Interviewer: Which surface of the target does this binder cover?

Designer: A patch of strands, loops and a helix, with aromatic and aliphatic side chains bordered by glutamates. The target is a DUF2958 domain-containing protein from Acidobacteriota, and its partner is a 70-residue minibinder. Nothing here is measured: every structure and every effect on binding is a model's prediction.

Interviewer: The target sequence is: MPVRDIFPNGVRQSLPPLHSQEGLSDPIVHLKFFTRDADWSWYVTEGSPKGDDFVFFGFVVGLEEEWGHFSLSELTEARGPSGFPIERDLHFKPDRFSRVMAEHRLNAQLEE

The starting binder, where all substitutions go, is: PYYFFPFLYLAFLQGKGGKPIDVDKLEEMLENGASEEEIKKYLRSINPTEESKKRVAKLFRKMRRKERRR

Here is the predicted structure of the unmutated complex.
Amino acid sequence: MPVRDIFPNGVRQSLPPLHSQEGLSDPIVHLKFFTRDADWSWYVTEGSPKGDDFVFFGFVVGLEEEWGHFSLSELTEARGPSGFPIERDLHFKPDRFSRVMAEHRLNAQLEE
Amino acid sequence: PYYFFPFLYLAFLQGKGGKPIDVDKLEEMLENGASEEEIKKYLRSINPTEESKKRVAKLFRKMRRKERRR
């Protein structure tokens, strides 16, 4: 099998550009990336090309929760503690940030 | 200087080193604006015990608050 493509063109075309949801109190989360071997999730609301790379804006949940920018190259290079790459959640359906977080927190409680 | 702590913490978790965490050294590196590569190299040298995970997480929480207020 070829190298897994965590950000194929179809998914890229569905993502609103950077700043497009700036100022919304409850933006739409379009994508979720996660680690298989740690409890880290990246909930992406926006993104735009930058040179030969791509920059996302989203909400990152691990030991802390924070909004920030991160690049496709950073996601592609990162590895979890057992060496697993970051993956895209193929079952994730776009939804409002408030509902995404409610579900995230419920699932975290059930697993701990 | 801005750091994106999730990727730094992942590098720490991936580490196979045997050193105990020196929280004062890590804090000094962050305050002095050391490169992410230098910080990741240090973090990978640390034994990621449960105690060291708590200490590193606590420091990153402190440093994140200094960079951003909620």

In what direction, if any, would P6E+E51D move binding? Binder P6, in helix 1, rests on target W40, V60 and E66; binder E51 has no steady partner.

Designer: Sharply upward, by prediction, making this the current lead. Binder E6 keeps target W40 and V60 and trades E66 for G62 and L63, while binder F60 also reaches target L63. Binder D51 makes no steady contact, so a better fit against that loop at position 6 is the likelier cause, though it isn't isolated.

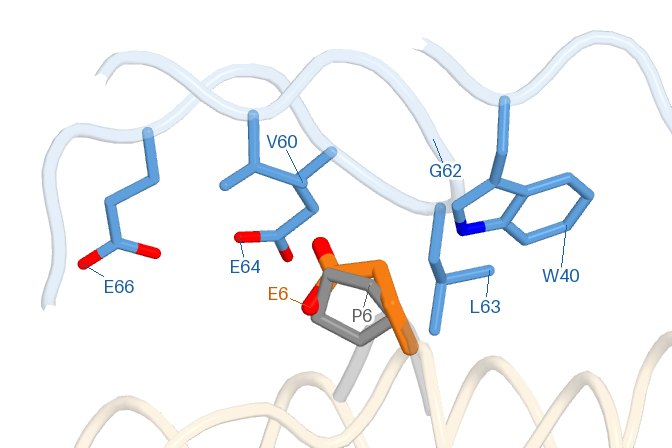
P6E beside target W40, V60, G62 and L63, with the old side chain gray, the new orange and target residues blue. The close-ups each come from a single predicted structure, whose polar contacts are dashed; the discussion ignores those that don't recur across predictions.

Interviewer: Is E6Q+F7Y likely to hurt the interaction? Binder E6 sits against that loop, and binder F7 nestles among target W42, F70, E74, L75 and A78.

Designer: Yes, it is predicted to hurt badly, leaving no reliable bound arrangement. A hydroxyl may suit that largely oily pocket poorly, or position 6 may need its charge.

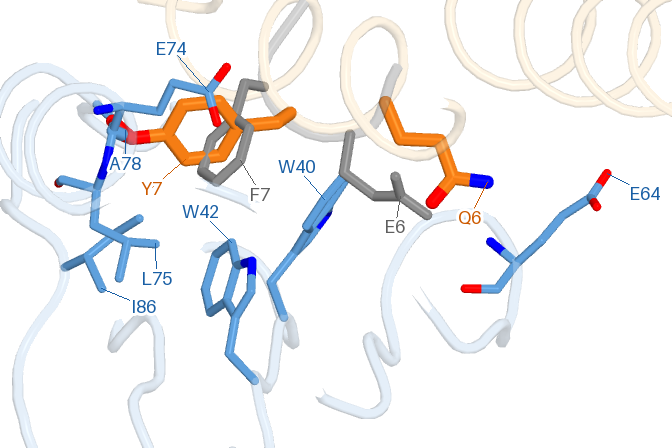
E6Q+F7Y near target W40, W42, E74 and L75.

Interviewer: Is E6W+Q14N+E37P predicted to be the better binder? Besides E6, it replaces binder Q14, which touches target R79, and binder E37, near the like charge of target E77.

Designer: No, predicted much worse. Binder W6 meets target W40, V60 and E66 but gives up G62 and L63. Binder N14 adds a hydrogen bond to the target G80 backbone. The lost loop contacts, or a proline disturbing helix 3, could outweigh that.

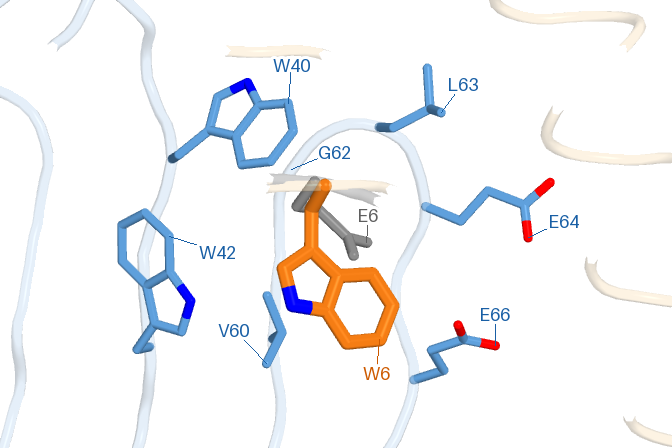
E6W near target W40, V60, L63 and E66.

Interviewer: What is the expected affinity change for Y3F+Y9F? Binder Y3 has no lasting contact; binder Y9 lies against target W40 and L63.

Designer: A large expected decrease. The binder shifts: its F3 grazes target H69, its F9 disengages, and its L13 leaves target P81. Only hydroxyls are removed, so at least one may help position the binder.

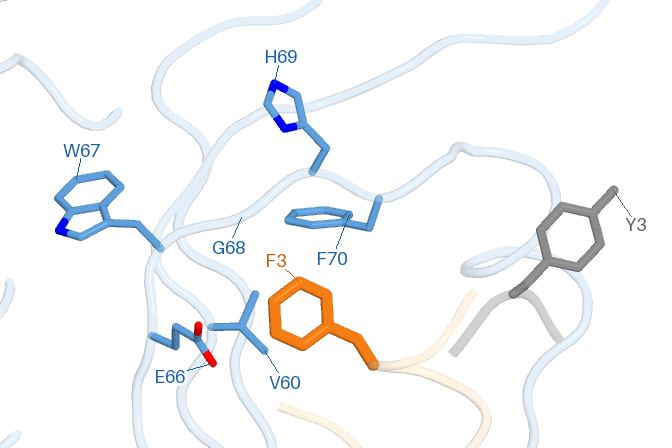
Y3F near target H69 and F70, with the old binder laid onto the new pose.

Interviewer: Is E6Y+F7V+R68K likely to strengthen binding? It changes the loop contact at E6, the pocket residue F7, and binder R68, which forms a salt bridge with target E66.

Designer: No, predicted binding weakens greatly, and the binder cannot be placed with confidence. Valine may underfill the pocket, though any of the three could contribute.

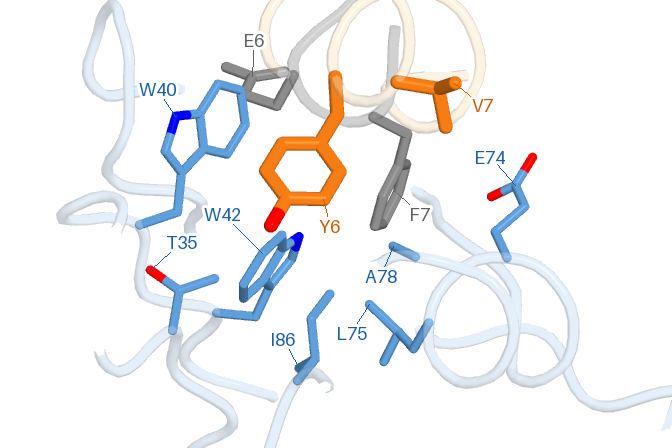
E6Y+F7V near target W40, W42, L75 and A78.

Interviewer: Which way would E36Q move binding? Binder E36, in helix 3, lies near target E74, another negative charge.

Designer: Steeply downward in the prediction, with no dependable pose. Removing a repulsion sounds helpful, and the contacts don't explain this result.

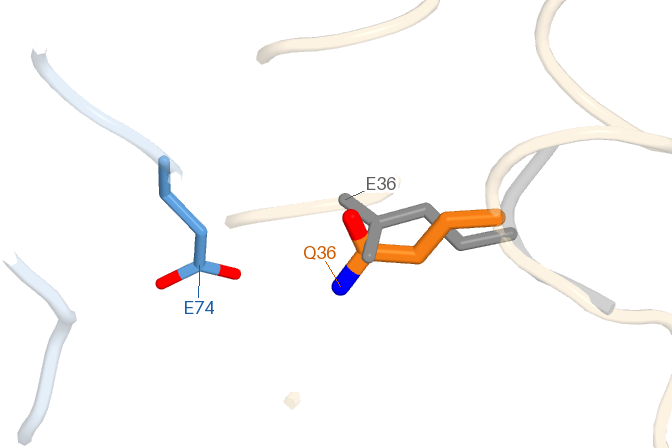
E36Q beside target E74, with the variant laid onto the earlier pose.

Interviewer: Would F4N hurt the interaction? Binder F4, in a loop, leans on target V60, G68 and F70.

Designer: No, it is predicted to help, and this becomes the current lead. Binder N4 touches target E74 instead, and binder E6 loses its packing against target W40. Perhaps a smaller, polar residue lets the neighbouring helix settle more comfortably.

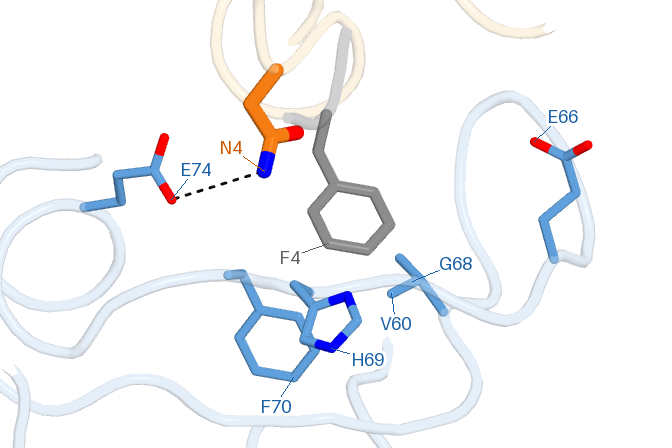
F4N near target V60, G68, F70 and E74.

Interviewer: Does F7Y+Y9G+L10F make a better predicted binder? F7 fills its pocket, Y9 covers target W40 and L63, and binder L10 meets target T35, W40 and W42.

Designer: No, predicted far worse, with no convincing placement. Glycine removes a ring and may loosen helix 1, while the two larger side chains could crowd the target's tryptophans.

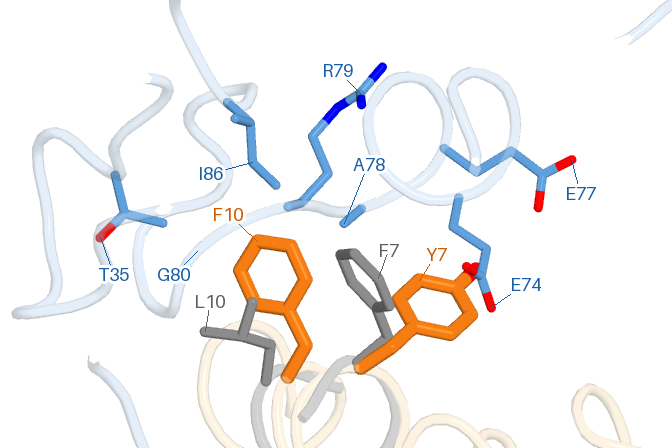
F7Y+L10F near target T35, E74, A78 and I86, overlaid on the earlier pose.

Interviewer: What affinity change is expected from Q14Y? Binder Q14 lies along target R79 and G80.

Designer: A large predicted decrease, and the pose becomes uncertain. This substitution stands alone, suggesting that a bulky ring fits poorly against that target loop.

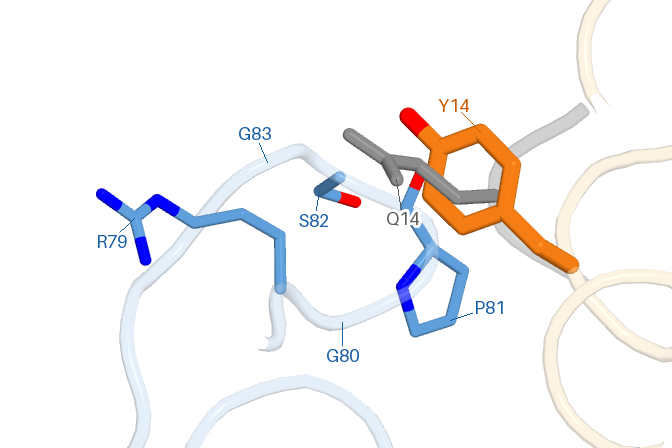
Q14Y near target R79, G80 and P81, overlaid on the earlier pose.

Interviewer: Is E36W+K40P likely to strengthen binding? Binder E36 is near target E74, and binder K40 just brushes target E77.

Designer: No, it is predicted to be about neutral, so the current lead stays. Neither new residue holds a contact, and binder L13 loses target P81. This part of helix 3 may contribute little here, or opposing effects may cancel.

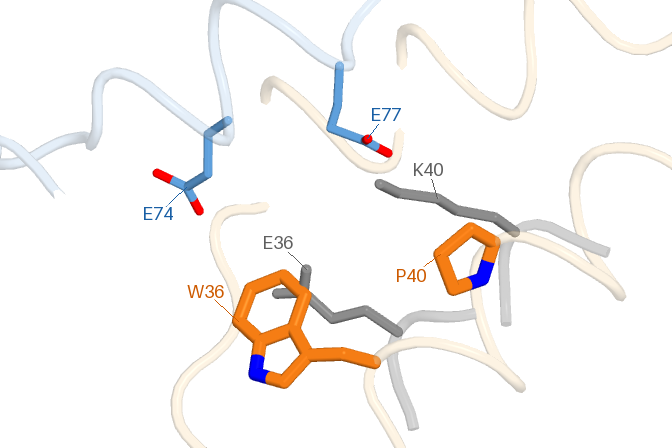
E36W+K40P near target E74 and E77.

Interviewer: In what direction would E6R+R61D move binding? Binder E6 now hydrogen-bonds to target W40 and the backbone of L63 and E64. Binder R61 forms a salt bridge with target E64.

Designer: Far downward, as modelled, with no trustworthy pose. Both charges reverse: arginine probably cannot replace glutamate as a hydrogen-bond acceptor, and aspartate would face an acidic partner.

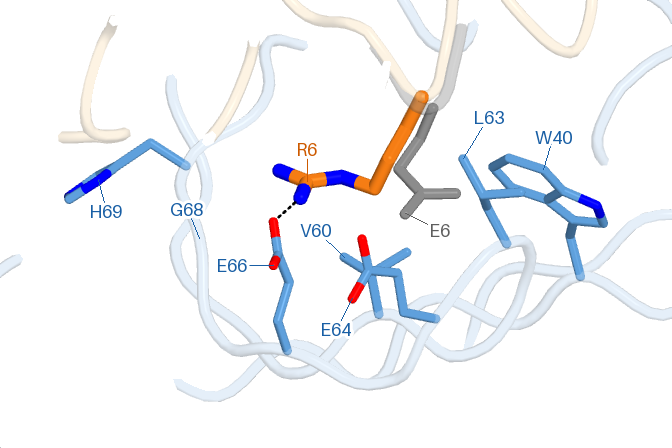
E6R near target W40, L63, E64 and E66.

Interviewer: Is N4R+L13V likely to hurt? Binder N4 touches target E74, and binder L13 spans target W40 and P81.

Designer: Yes, predicted binding suffers greatly, and no clear arrangement emerges. Arginine might seem suited to a nearby glutamate, but it is bulky, and valine has less reach and favors helices less than leucine. Either could be responsible.

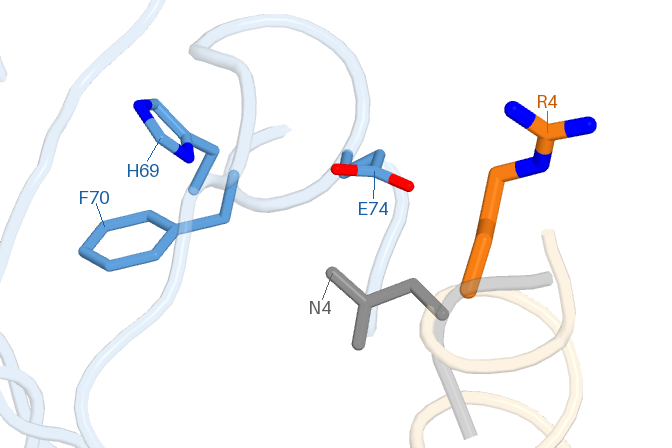
N4R near target H69, F70 and E74, overlaid on the earlier pose.

Interviewer: Is N4F+N47S+R55K predicted to bind better? Of the binder residues replaced, only N4 has a steady partner, target E74.

Designer: No, predicted much worse. Binder F4 covers target V60, E66 and F70, and binder R64 gains a salt bridge with target E64. Added contact evidently needn't help. This agrees with the earlier preference for asparagine, although the other substitutions may matter.

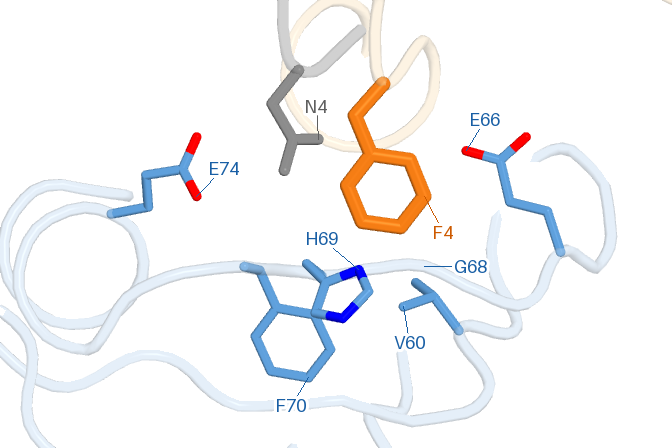
N4F near target V60, E66, F70 and E74.

Interviewer: What is the expected affinity change for N4Y+F7W+Y9L? The old residues meet, respectively, target E74, the pocket around target W42, and target W40 and L63.

Designer: A steep expected decrease, without a credible pose. Tryptophan may overfill the pocket, but a ring also returns to position 4 and another leaves position 9.

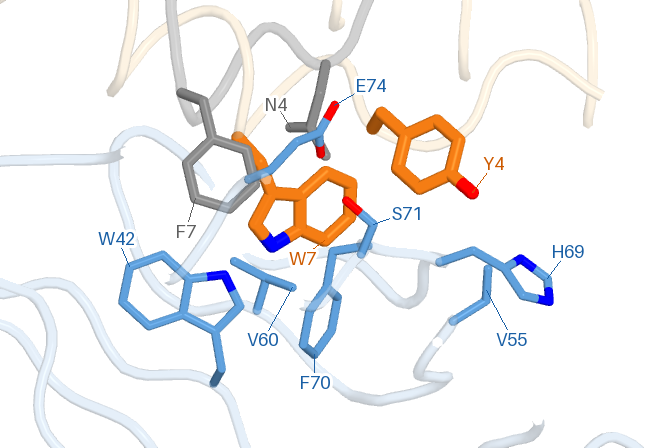
N4Y+F7W near target W42, V60, F70 and E74.

Interviewer: Is F7L+L10A likely to strengthen binding? Binder F7 and L10 both touch target W42, with L10 also reaching target T35 and W40.

Designer: No, modelled binding is far weaker, and placement is unreliable. Shrinking both side chains probably leaves the target's hydrophobic surface poorly covered.

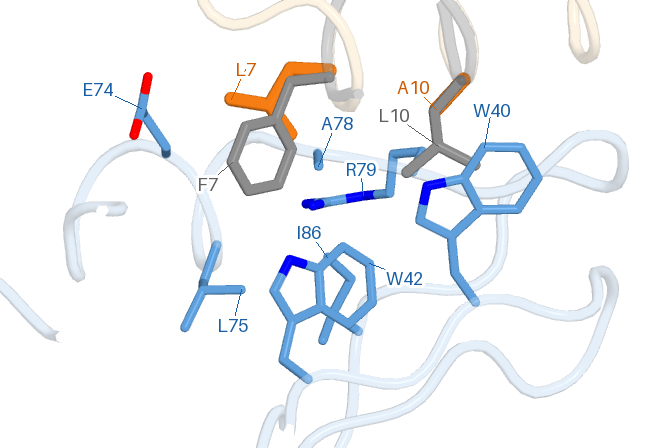
F7L+L10A near target W40, W42 and L75, overlaid on the earlier pose.

Interviewer: Which way would E36Q+K58E move binding? Binder E36 still neighbours target E74; binder K58, in helix 4, has no regular contact.

Designer: Upward, by prediction, and both enter the current lead. Binder Q36 hydrogen-bonds to target E74 and binder K40 forms a salt bridge with target E77, though binder L13 loses target P81. Replacing repulsion with a hydrogen bond looks useful, yet E36Q alone fares badly in the earlier design. Its effect may depend on K58E or on having asparagine at position 4.

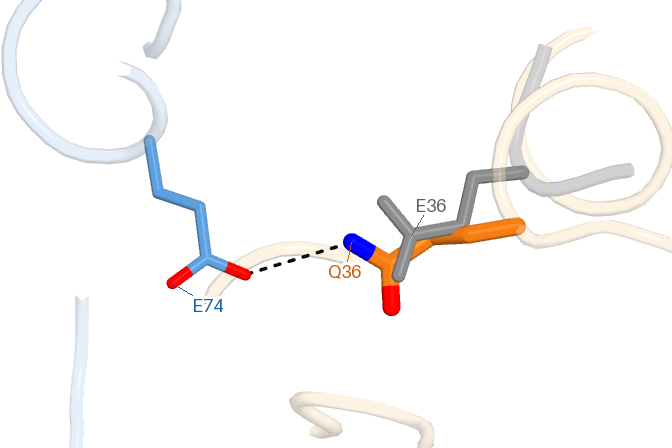
E36Q beside target E74.

Interviewer: Would K54E+R64M+E67R hurt the interaction? In helix 4, binder R64 touches target E64 and pairs with the charge of target E66. Binder K54 and E67 have no steady partners.

Designer: No, it is predicted to help, and becomes the current lead. Binder M64 still touches target E64, without the salt bridge. Binder R61 gains a hydrogen bond to the target L63 backbone, binder L13 regains target P81, and binder E6 packs against target W40 in place of V60. A subtle reseating may explain the gain, but no single substitution can be credited.

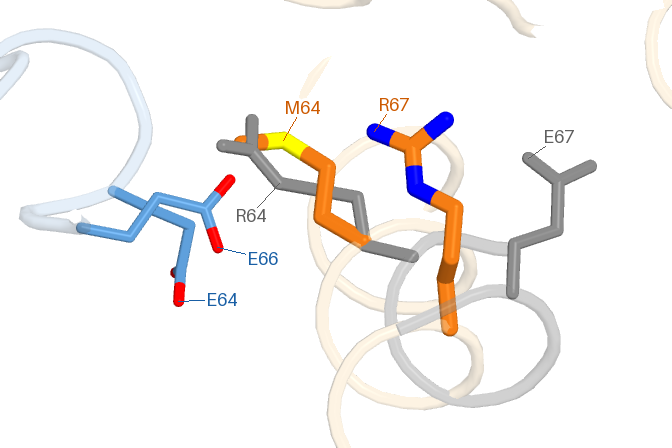
R64M+E67R near target E64 and E66.

Interviewer: Is N4L+E6N+Q14M the better predicted binder? Binder N4 now skims target H69, F70 and E74. Binder E6 hydrogen-bonds to target W40 and the loop backbone, and binder Q14 meets target R79 and G80.

Designer: No, predicted far worse, in a shifted pose. Binder L4 lies on target E66 and F70, and binder M14 hardly reaches target R79. Binder N6 keeps the backbone bonds and adds bonds to target E66, but loses the one to W40. Binder L13 also leaves target W40, so a poorer hold on that tryptophan may contribute.

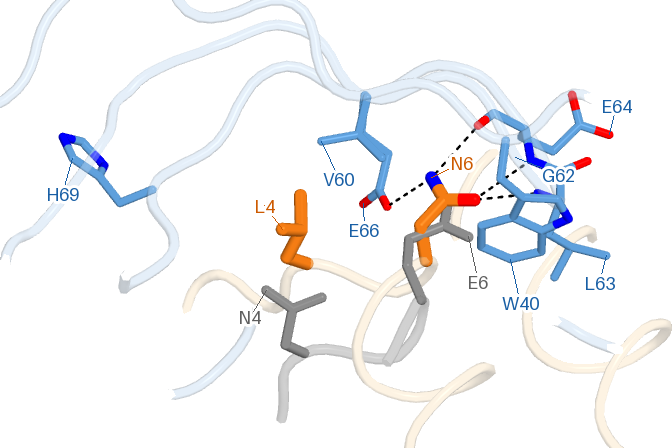
N4L+E6N near target W40, L63, E64 and E66.

Interviewer: What affinity change is expected for E6M+E37Y? Binder E6 makes those same hydrogen bonds, and binder E37 sits near target E77.

Designer: A large predicted decrease, with no settled pose. Methionine cannot reproduce the carboxylate's hydrogen bonding, a plausible cause, though E37Y may share the blame.

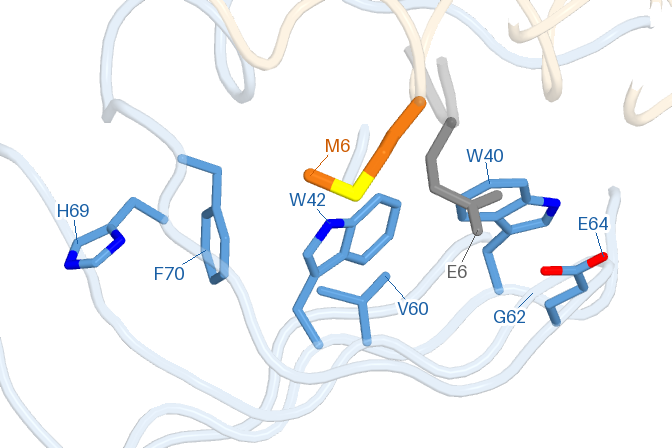
E6M near target W40, V60, G62 and E64.

Interviewer: Which design comes out best overall?

Designer: The one carrying F4N+P6E+E36Q+E51D+K54E+K58E+R64M+E67R, predicted to bind far better than the start, with a confidently modelled interface.

Its sequence is: PYYNFEFLYLAFLQGKGGKPIDVDKLEEMLENGASQEEIKKYLRSINPTEDSKERVAELFRKMMRKRRRR

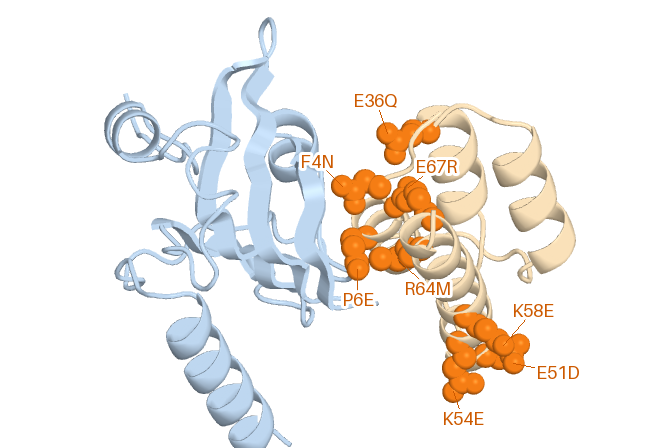
The whole final complex, target pale blue and binder pale orange, with side chains that differ from the start as orange spheres.

Interviewer: What does this target want from a binder?

Designer: The predictions favor an interface carried by helix 1. Binder position 6 suits glutamate, hydrogen-bonding to target W40 and the backbone of L63 and E64. Position 7 suits phenylalanine, in the pocket lined by target W42, F70 and L75. Binder Y9, L10 and L13 supply hydrophobic cover for target W40, and binder Q14 lies along target R79 and G80.

Around that core, the favored design answers the target's acids with positive charge: binder K40 meets target E77, while binder R61, R65 and R68 meet target E64, with R68 also reaching target E66.

The predictions argue against phenylalanine at binder position 4, where asparagine does better, and against tyrosine at 14. Every variant replacing binder E6, F7, Y9, L10 or L13 also fares far worse. Those substitutions always come in combinations, so the predictions support preserving that face as a whole more firmly than any one residue in it.